# Editing a minibinder against a DUF1036 domain-containing protein

The binder covered a surface built mostly from strands on its target, a DUF1036 domain-containing protein from Alphaproteobacteria. There, a tryptophan, two tyrosines and several aliphatic side chains offered nonpolar packing, with acidic and basic residues among them and in the adjoining loops. All structures here were modeled, and each verdict on binding is a prediction drawn from the modeled interface, not a measurement.

Target sequence: MNLRIVTQFVTTGLTSTLLLLAAAGAARADFQVCNSTSSRVGVSVGYKDGEGWATEGWWNIPANSCETLMRGDLIARYYYIHAIDYDNQNEAWDGPVPMCIRDSEFTIKGIDNCLARGFERKGFFEVDTGENRTWTVQLTATNAASHAAASSGQNPPTTQ

Starting minibinder, 93 residues: MKKVKIDEKDLKEIRKLSKEAIKLRDKMSERSLEVLKKLIEQASKYADQEQVIELLMALNRAVKGQKQGNKKEYKESMDEFTKLFEEFMKNVN

The two are predicted to dock like this:
Amino acid sequence: MNLRIVTQFVTTGLTSTLLLLAAAGAARADFQVCNSTSSRVGVSVGYKDGEGWATEGWWNIPANSCETLMRGDLIARYYYIHAIDYDNQNEAWDGPVPMCIRDSEFTIKGIDNCLARGFERKGFFEVDTGENRTWTVQLTATNAASHAAASSGQNPPTTQ
Amino acid sequence: MKKVKIDEKDLKEIRKLSKEAIKLRDKMSERSLEVLKKLIEQASKYADQEQVIELLMALNRAVKGQKQGNKKEYKESMDEFTKLFEEFMKNVN
Repeated sequence: MNLRIVTQFVTTGLTSTLLLLAAAGAARADFQVCNSTSSRVGVSVGYKDGEGWATEGWWNIPANSCETLMRGDLIARYYYIHAIDYDNQNEAWDGPVPMCIRDSEFTIKGIDNCLARGFERKGFFEVDTGENRTWTVQLTATNAASHAAASSGQNPPTTQ
Repeated sequence: MKKVKIDEKDLKEIRKLSKEAIKLRDKMSERSLEVLKKLIEQASKYADQEQVIELLMALNRAVKGQKQGNKKEYKESMDEFTKLFEEFMKNVN
């Protein structure tokens, strides 16, 4: 048996396998949001980069699907999310951090003086990505229910 | 960046609160949280909204880190709070 023939087969096989793995290695280092609800969801994101604070919206995510909000390596450790459940009375996934949004698609520089600049001020929740190059946020009905319950406790008093 | 004039009485109070915060830095307690909240409140008279929001973010992370027993998160959050507050104080006068 010819040693050259055996060596060529082994080398060819390893090279082909490595090429396939390298092609599969086109996996993205992205910031994603997955909508794990039966509702349509709108998402806005806040972050601070080298140019300062910014907010962007809206990514409209159909039921049971994901969207990539930012492509490439994460540009920050902390991201801020405000999401709206359009099919559940506009209930929100929110938090205590005030930032700026508006109804139409937007990119807003700065988080100061939202109302004075003609924007809305909404609460965002913090996402800590740690030292990771990629992150996925899961929006579930349980998350919305928890935030909605907290928001209901802060809403105008009712006899409920 | 922009220089900020702070009333002398307020500056004295900020310095007093800062000294107390340093003494209490090693762990979050009801007393340390109260001191840090008062410090932010005093700074908010002079700091812009972005600076106040960033201080609150760092404090919230420190509180979360303490509640979760995450000493690394607590320390990093308090270091960030200190850095942000020192940046504010550099613009005083």

The starting binder met the target mainly through helix 3, which carried E50, I53, E54, M57 and R61. Binder Q49, in the preceding loop, reached target D112 and N113, while E73 and E76 on binder helix 4 faced target R77. A script chose the edits. Each step was built on and compared with the working design, meaning the best design up to that point.

## I53E and K64Q

Together, I53E and K64Q were predicted to be strongly deleterious. Binder I53, on helix 3, had rested against target P98 and I111, whereas K64, farther along the helix, had only grazed target E126. The variant could not be placed on the target with confidence, so its contacts were unknown.

Burying a carboxylate against nonpolar side chains strips it of water without offering a partner, which made I53E the likelier cause, although neither edit was tested alone. The starting binder remained the working design.

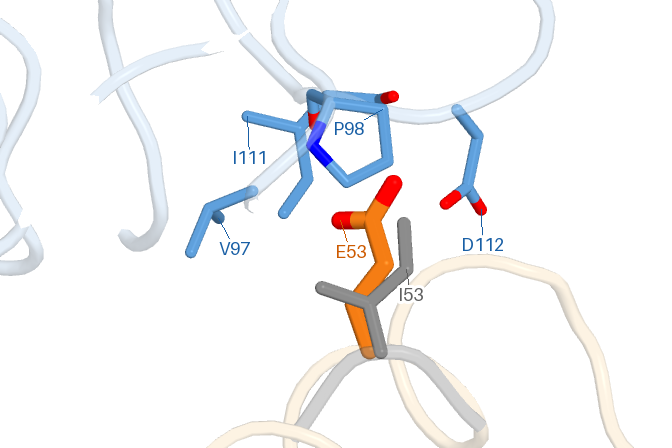
I53E is laid onto the earlier design's pose, with the old side chain in gray, the new one in orange and target V97, P98, I111 and D112 in blue. In every panel, a dashed line is a polar contact in that particular model; the text goes by what most predictions agree on, which may be fewer bonds.

## E54A

E54A gave a large predicted loss. On binder helix 3, E54 had formed a salt bridge with target K48, and it had both hydrogen-bonded to and lain against target W53. No reliable bound arrangement emerged for the alanine variant.

A methyl group can neither pair with a lysine nor accept a hydrogen bond, and it covers little of an indole ring. This single edit suggested that the glutamate was an anchor, without showing which of its interactions mattered most. E54 was retained.

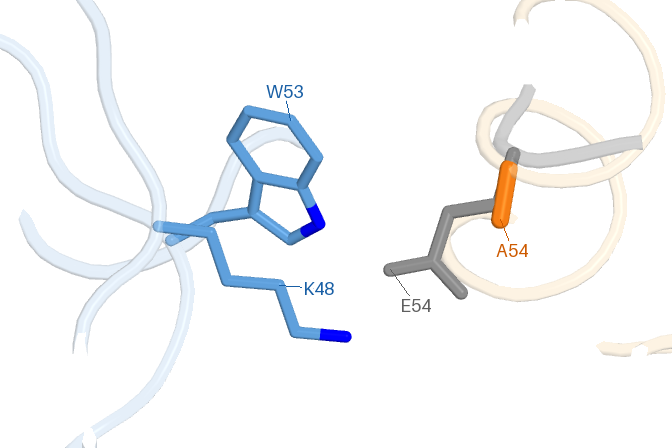
E54A is overlaid on the earlier design's pose beside target K48 and W53.

## E73K

The E73K variant was predicted to bind more tightly. Binder E73, on helix 4, had made a salt bridge with target R77 but also sat near the negative charge of target D128. Lysine reversed the arrangement, pairing with D128 and lying near the positive charge of R77.

Each residue thus had an attraction and a repulsion, so the contacts alone did not explain the gain. Possibly it helped that binder E76 already served R77, leaving both target charges with a partner. E73K entered the working design.

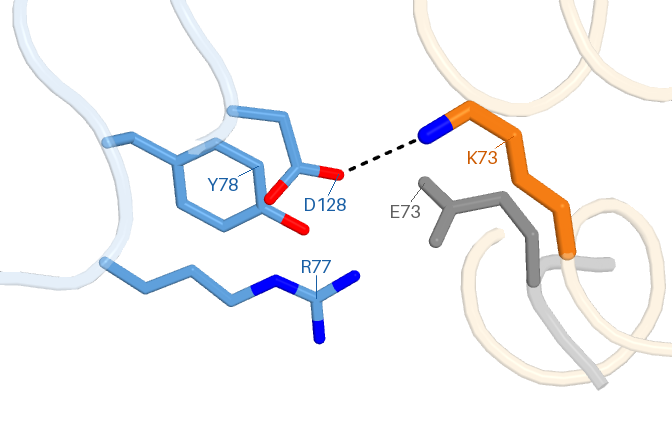
E73K is shown with target R77, Y78 and D128.

## E76K

E76K was predicted to impair binding. About a turn along helix 4 from binder K73, E76 had held a salt bridge with target R77, and the edit replaced that pairing with two neighboring positive charges. Binder K73 also ceased to lie near R77, but any relief from that did not offset the loss.

The likely reading was that this patch needed each charge matched locally, with an acid for target R77 and a base for target D128. The edit was dropped.

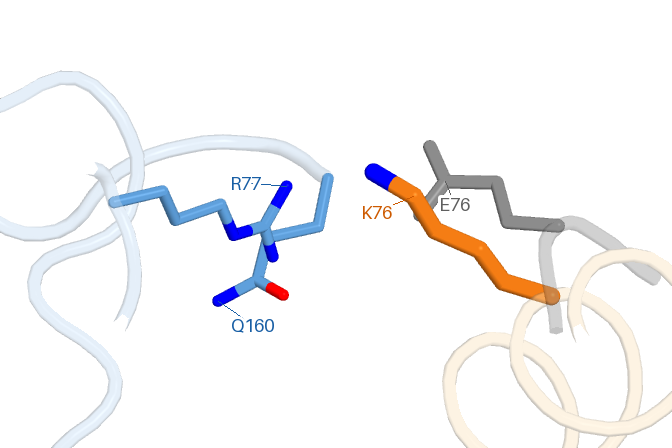
E76K appears with target R77 and Q160.

## E50D and E54M

The combination of E50D and E54M underperformed badly in silico. Binder E50, early in helix 3, had leaned on target W53. The shorter aspartate lay against target D112 instead, making a backbone hydrogen bond but bringing two acids close together. Binder M54 only brushed target K48 and W53, without the glutamate's salt bridge or hydrogen bond. Nearby, binder Q49 lost a hydrogen bond to target N113.

A long nonpolar side chain apparently did not reproduce what E54 did, though the two edits' shares of the loss could not be separated. Neither was kept.

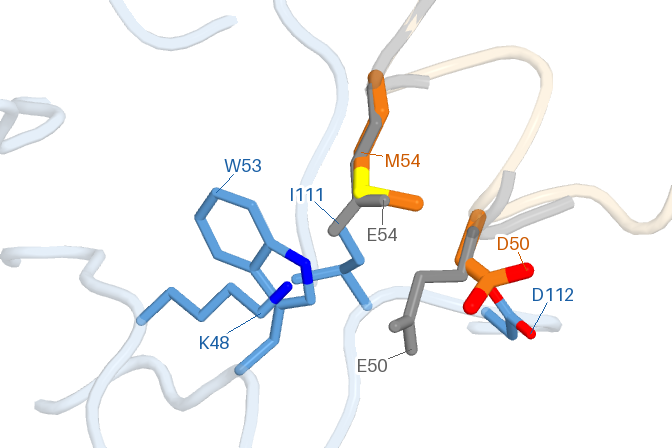
E50D and E54M are drawn with target K48, W53, I111 and D112.

## A43L

A43L was predicted to be neutral. The position lay on binder helix 2, and neither alanine nor leucine made lasting contact with the target. The added nonpolar surface presumably had nothing across the interface to cover. The working design kept A43.

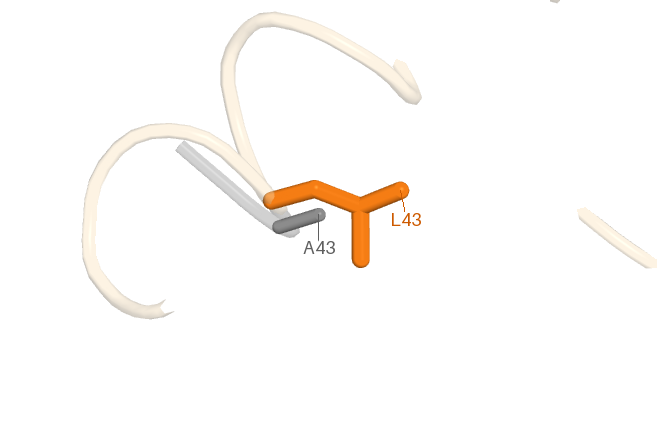
A43L is shown with no target residue near enough to be drawn.

## Q49Y and E54K

A large predicted loss followed from Q49Y with E54K. In the binder loop, Q49 had nestled against target D112 and N113 and hydrogen-bonded to N113, including its backbone. On helix 3, binder E54 had engaged target K48 and W53. Modeling found no dependable placement for the variant.

Lysine at position 54 would face another lysine, and tyrosine would put a bulky ring where a slim amide had been. Given E54A, losing the glutamate could have been enough, so this step said little about the tyrosine. Both edits were discarded.

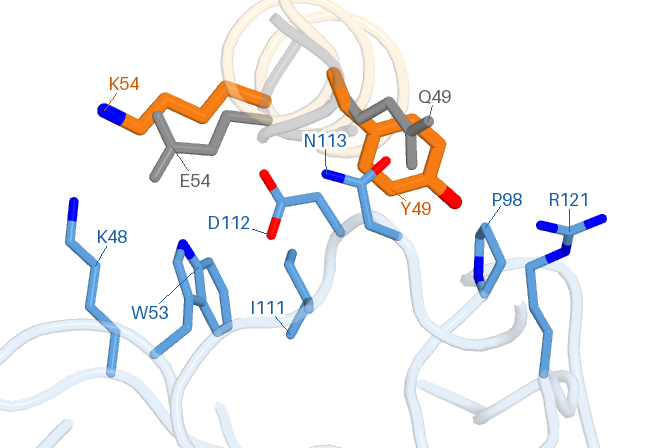
Q49Y and E54K are shown with target K48, W53, P98, I111, D112, N113 and R121.

## E54R

With E54R, the binder was predicted to bind far more weakly. The glutamate's links from helix 3 to target K48 and W53 gave way to a complex too uncertain to interpret.

Arginine is long and can stack on tryptophan, but it would repel K48 and cannot accept a hydrogen bond from the indole NH. Read with E54A, this implied that reach alone could not stand in for the carboxylate. The working design was unchanged.

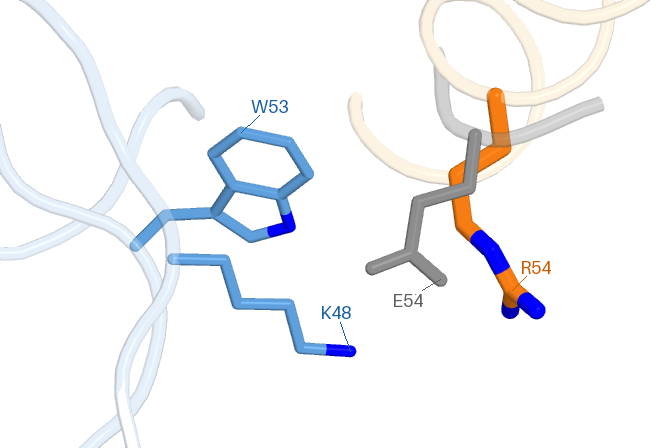
E54R is pictured beside target K48 and W53.

## E50R and E54Q

Pairing E50R with E54Q was predicted to impair binding severely. Much of the helix 3 interface nevertheless survived. Binder R50 lay against target W53 as E50 had, and binder Q54 touched W53 and hydrogen-bonded to both it and target K48. The salt bridge was gone, however, as was a hydrogen bond from binder Q49 to target N113.

Glutamine has nearly the shape of glutamate, so the result pointed toward the negative charge itself being important. R50 might also have contributed, and neither edit was carried forward.

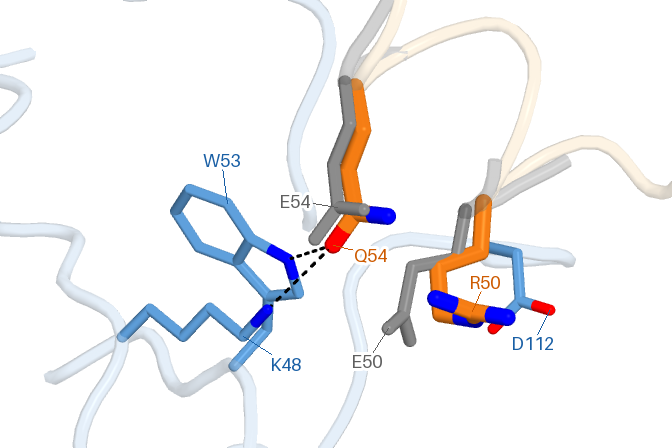
E50R and E54Q appear with target K48, W53 and D112.

## R61W

R61W underperformed in silico by a wide margin. From helix 3, binder R61 had stretched along target Y78 and E126, hydrogen-bonded to target Y80 and formed a salt bridge with E126. The tryptophan variant yielded no trustworthy complex.

An aromatic ring might seem suited to a site with two tyrosines, but it lacks arginine's charge and flexibility. The site probably favored a side chain that could lie along a ring while also pairing with the acid. R61 stayed.

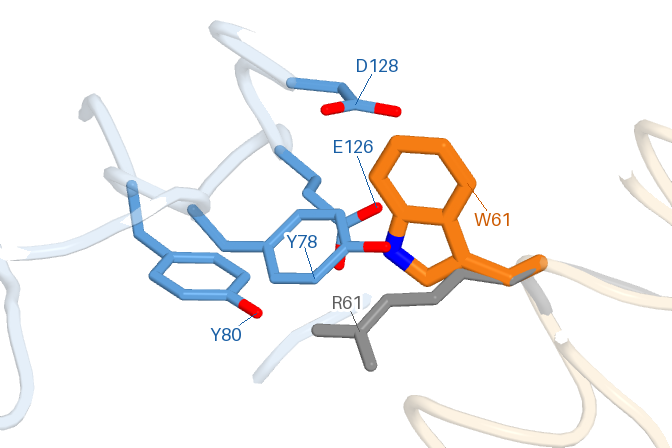
R61W is laid onto the earlier design's pose among target Y78, Y80, E126 and D128.

## Q49T and R61F

The step combining Q49T and R61F was predicted to be highly deleterious. The variant's position on the target was left unresolved. In the binder loop, threonine would have less reach than the glutamine that had bonded to target N113. On helix 3, phenylalanine could supply neither the arginine's hydrogen bond to target Y80 nor its salt bridge with target E126.

This agreed with R61W in suggesting that a ring was no substitute for arginine, although Q49T's part was unknown. Both edits were set aside.

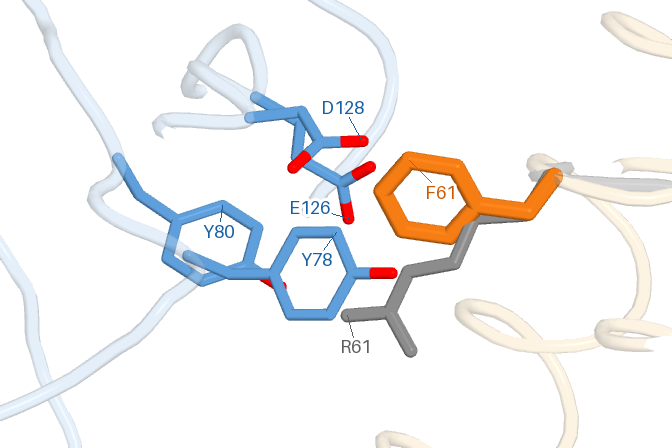
R61F is superimposed on the earlier design's pose with target Y78, Y80, E126 and D128.

## E50L and E54R

E50L together with E54R produced a steep predicted loss. Both glutamates on binder helix 3 had contacted target W53, with E54 also pairing with target K48, and the variant had no convincing bound model.

Leucine could in principle cover a tryptophan ring, but it did not rescue the charge reversal at position 54. Because E54R alone had already caused a large predicted loss, the leucine's own effect remained open. Neither edit was adopted.

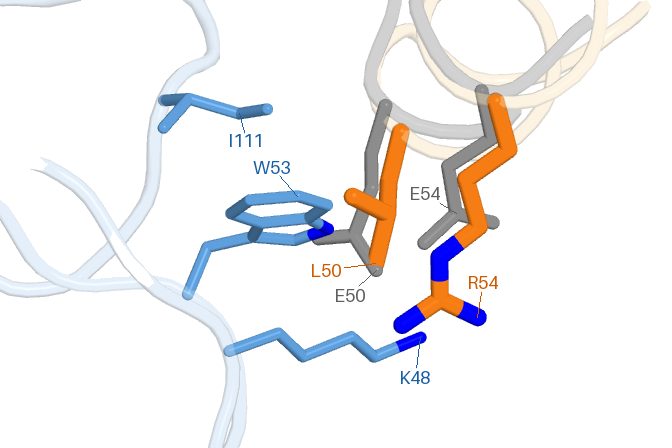
E50L and E54R are overlaid on the earlier design's pose near target K48, W53 and I111.

## E50D and M57R

The variant carrying E50D and M57R was predicted to bind much more weakly. Binder M57 had extended from helix 3 into a nonpolar patch of target W53, Y80 and V97, while binder E50 had also touched W53. No new contacts could be assigned with confidence.

Methionine is flexible and uncharged, which suits such a patch, whereas arginine would bring a charge that is costly to bury. That was a plausible cause, but E50D had also appeared in an earlier losing pair and could not be cleared. Both edits were rejected.

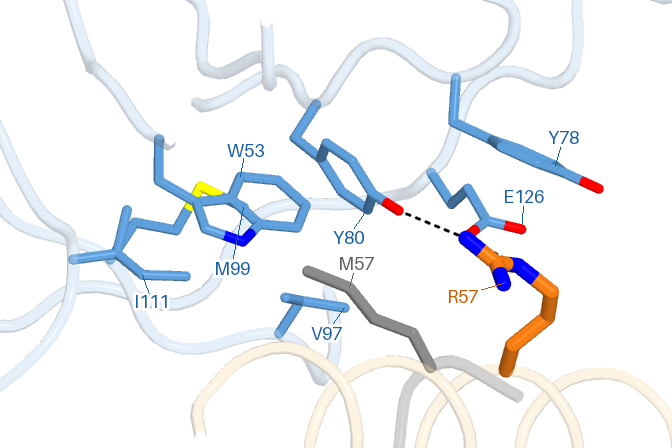
M57R is shown among target W53, Y78, Y80, V97, M99, I111 and E126.

## Q49R

Q49R was predicted to be deleterious. Arginine in the binder loop still lay against target D112, but it gave up the glutamine's packing and hydrogen bonds with target N113 and came near the positive charge of target R121. Binder M57 also lost contact with target V97.

Repulsion from R121, with nothing replacing the bonds to N113, probably accounted for the decline. The working design did not take up the edit.

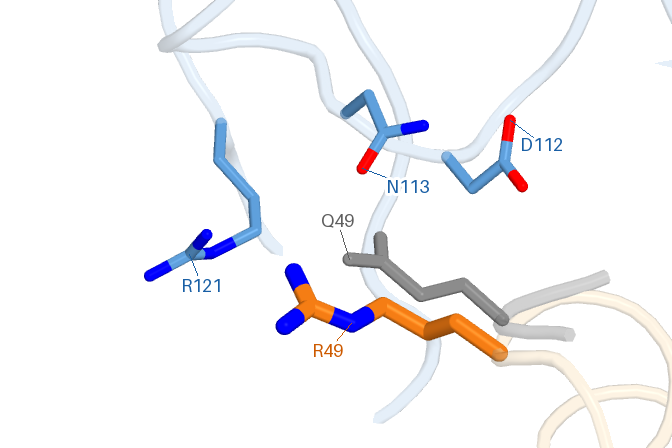
Q49R is drawn with target D112, N113 and R121.

## D48M and Q49D

D48M with Q49D brought a large predicted gain. In the binder loop, D48 had made no persistent contact with the target, but M48 formed a backbone-to-backbone hydrogen bond with target N113. Binder D49 only skimmed target D112, giving up the glutamine's packing and its bonds to N113. Farther away, binder K73 no longer sat near target R77.

The loop may have settled differently, holding N113 through its main chain instead of a flexible side chain. An acid at position 49 might also suit the neighborhood of target R121 better than arginine had, though no salt bridge appeared. The contacts did not fully explain the size of the gain, and neither edit could be credited alone. Both joined the working design.

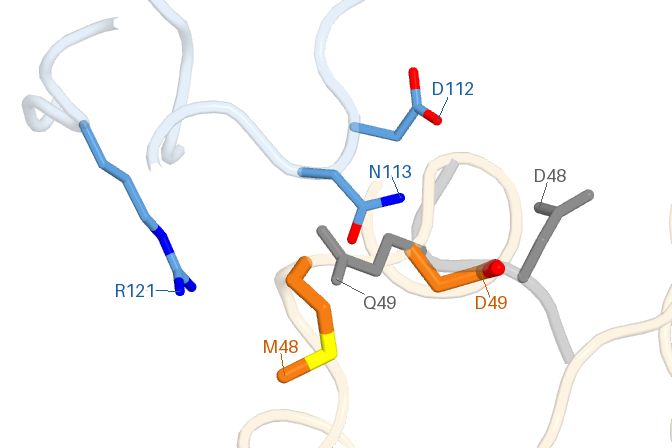
D48M and Q49D are shown with target D112, N113 and R121.

## The design with D48M, Q49D and E73K

The best design overall carried D48M, Q49D and E73K. It far outperformed the starting binder in silico, and its interface was modeled with confidence.

Final sequence: MKKVKIDEKDLKEIRKLSKEAIKLRDKMSERSLEVLKKLIEQASKYAMDEQVIELLMALNRAVKGQKQGNKKKYKESMDEFTKLFEEFMKNVN

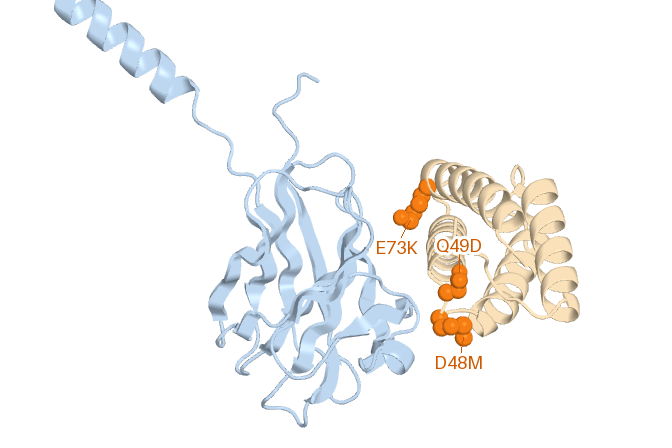
The whole final complex is shown with the target in pale blue, the binder in pale orange and the side chains that differ from the start as orange spheres.

## What this target wanted from a binder

The predictions favored keeping the contact face of binder helix 3 intact. Single edits gave the clearest support to glutamate at 54, for target K48 and W53, and arginine at 61, for target Y78, Y80 and E126. Paired edits suggested, less directly, nonpolar side chains at binder 53, against target P98 and I111, and at binder 57, against target W53, Y80 and V97. Binder E50 added packing on W53, but its importance was never isolated.

Around that core, the predictions favored locally matched charges on binder helix 4, with lysine at 73 for target D128 and glutamate at 76 for target R77. In the binder loop they favored M48 and D49 as a pair, with a main-chain hydrogen bond to target N113.

They disfavored every tested replacement of binder E54, aromatic rings at 61, arginine at 49, lysine at 76, and variants that put a charge at 53 or 57. Enlarging binder position 43, away from the interface, offered no predicted benefit.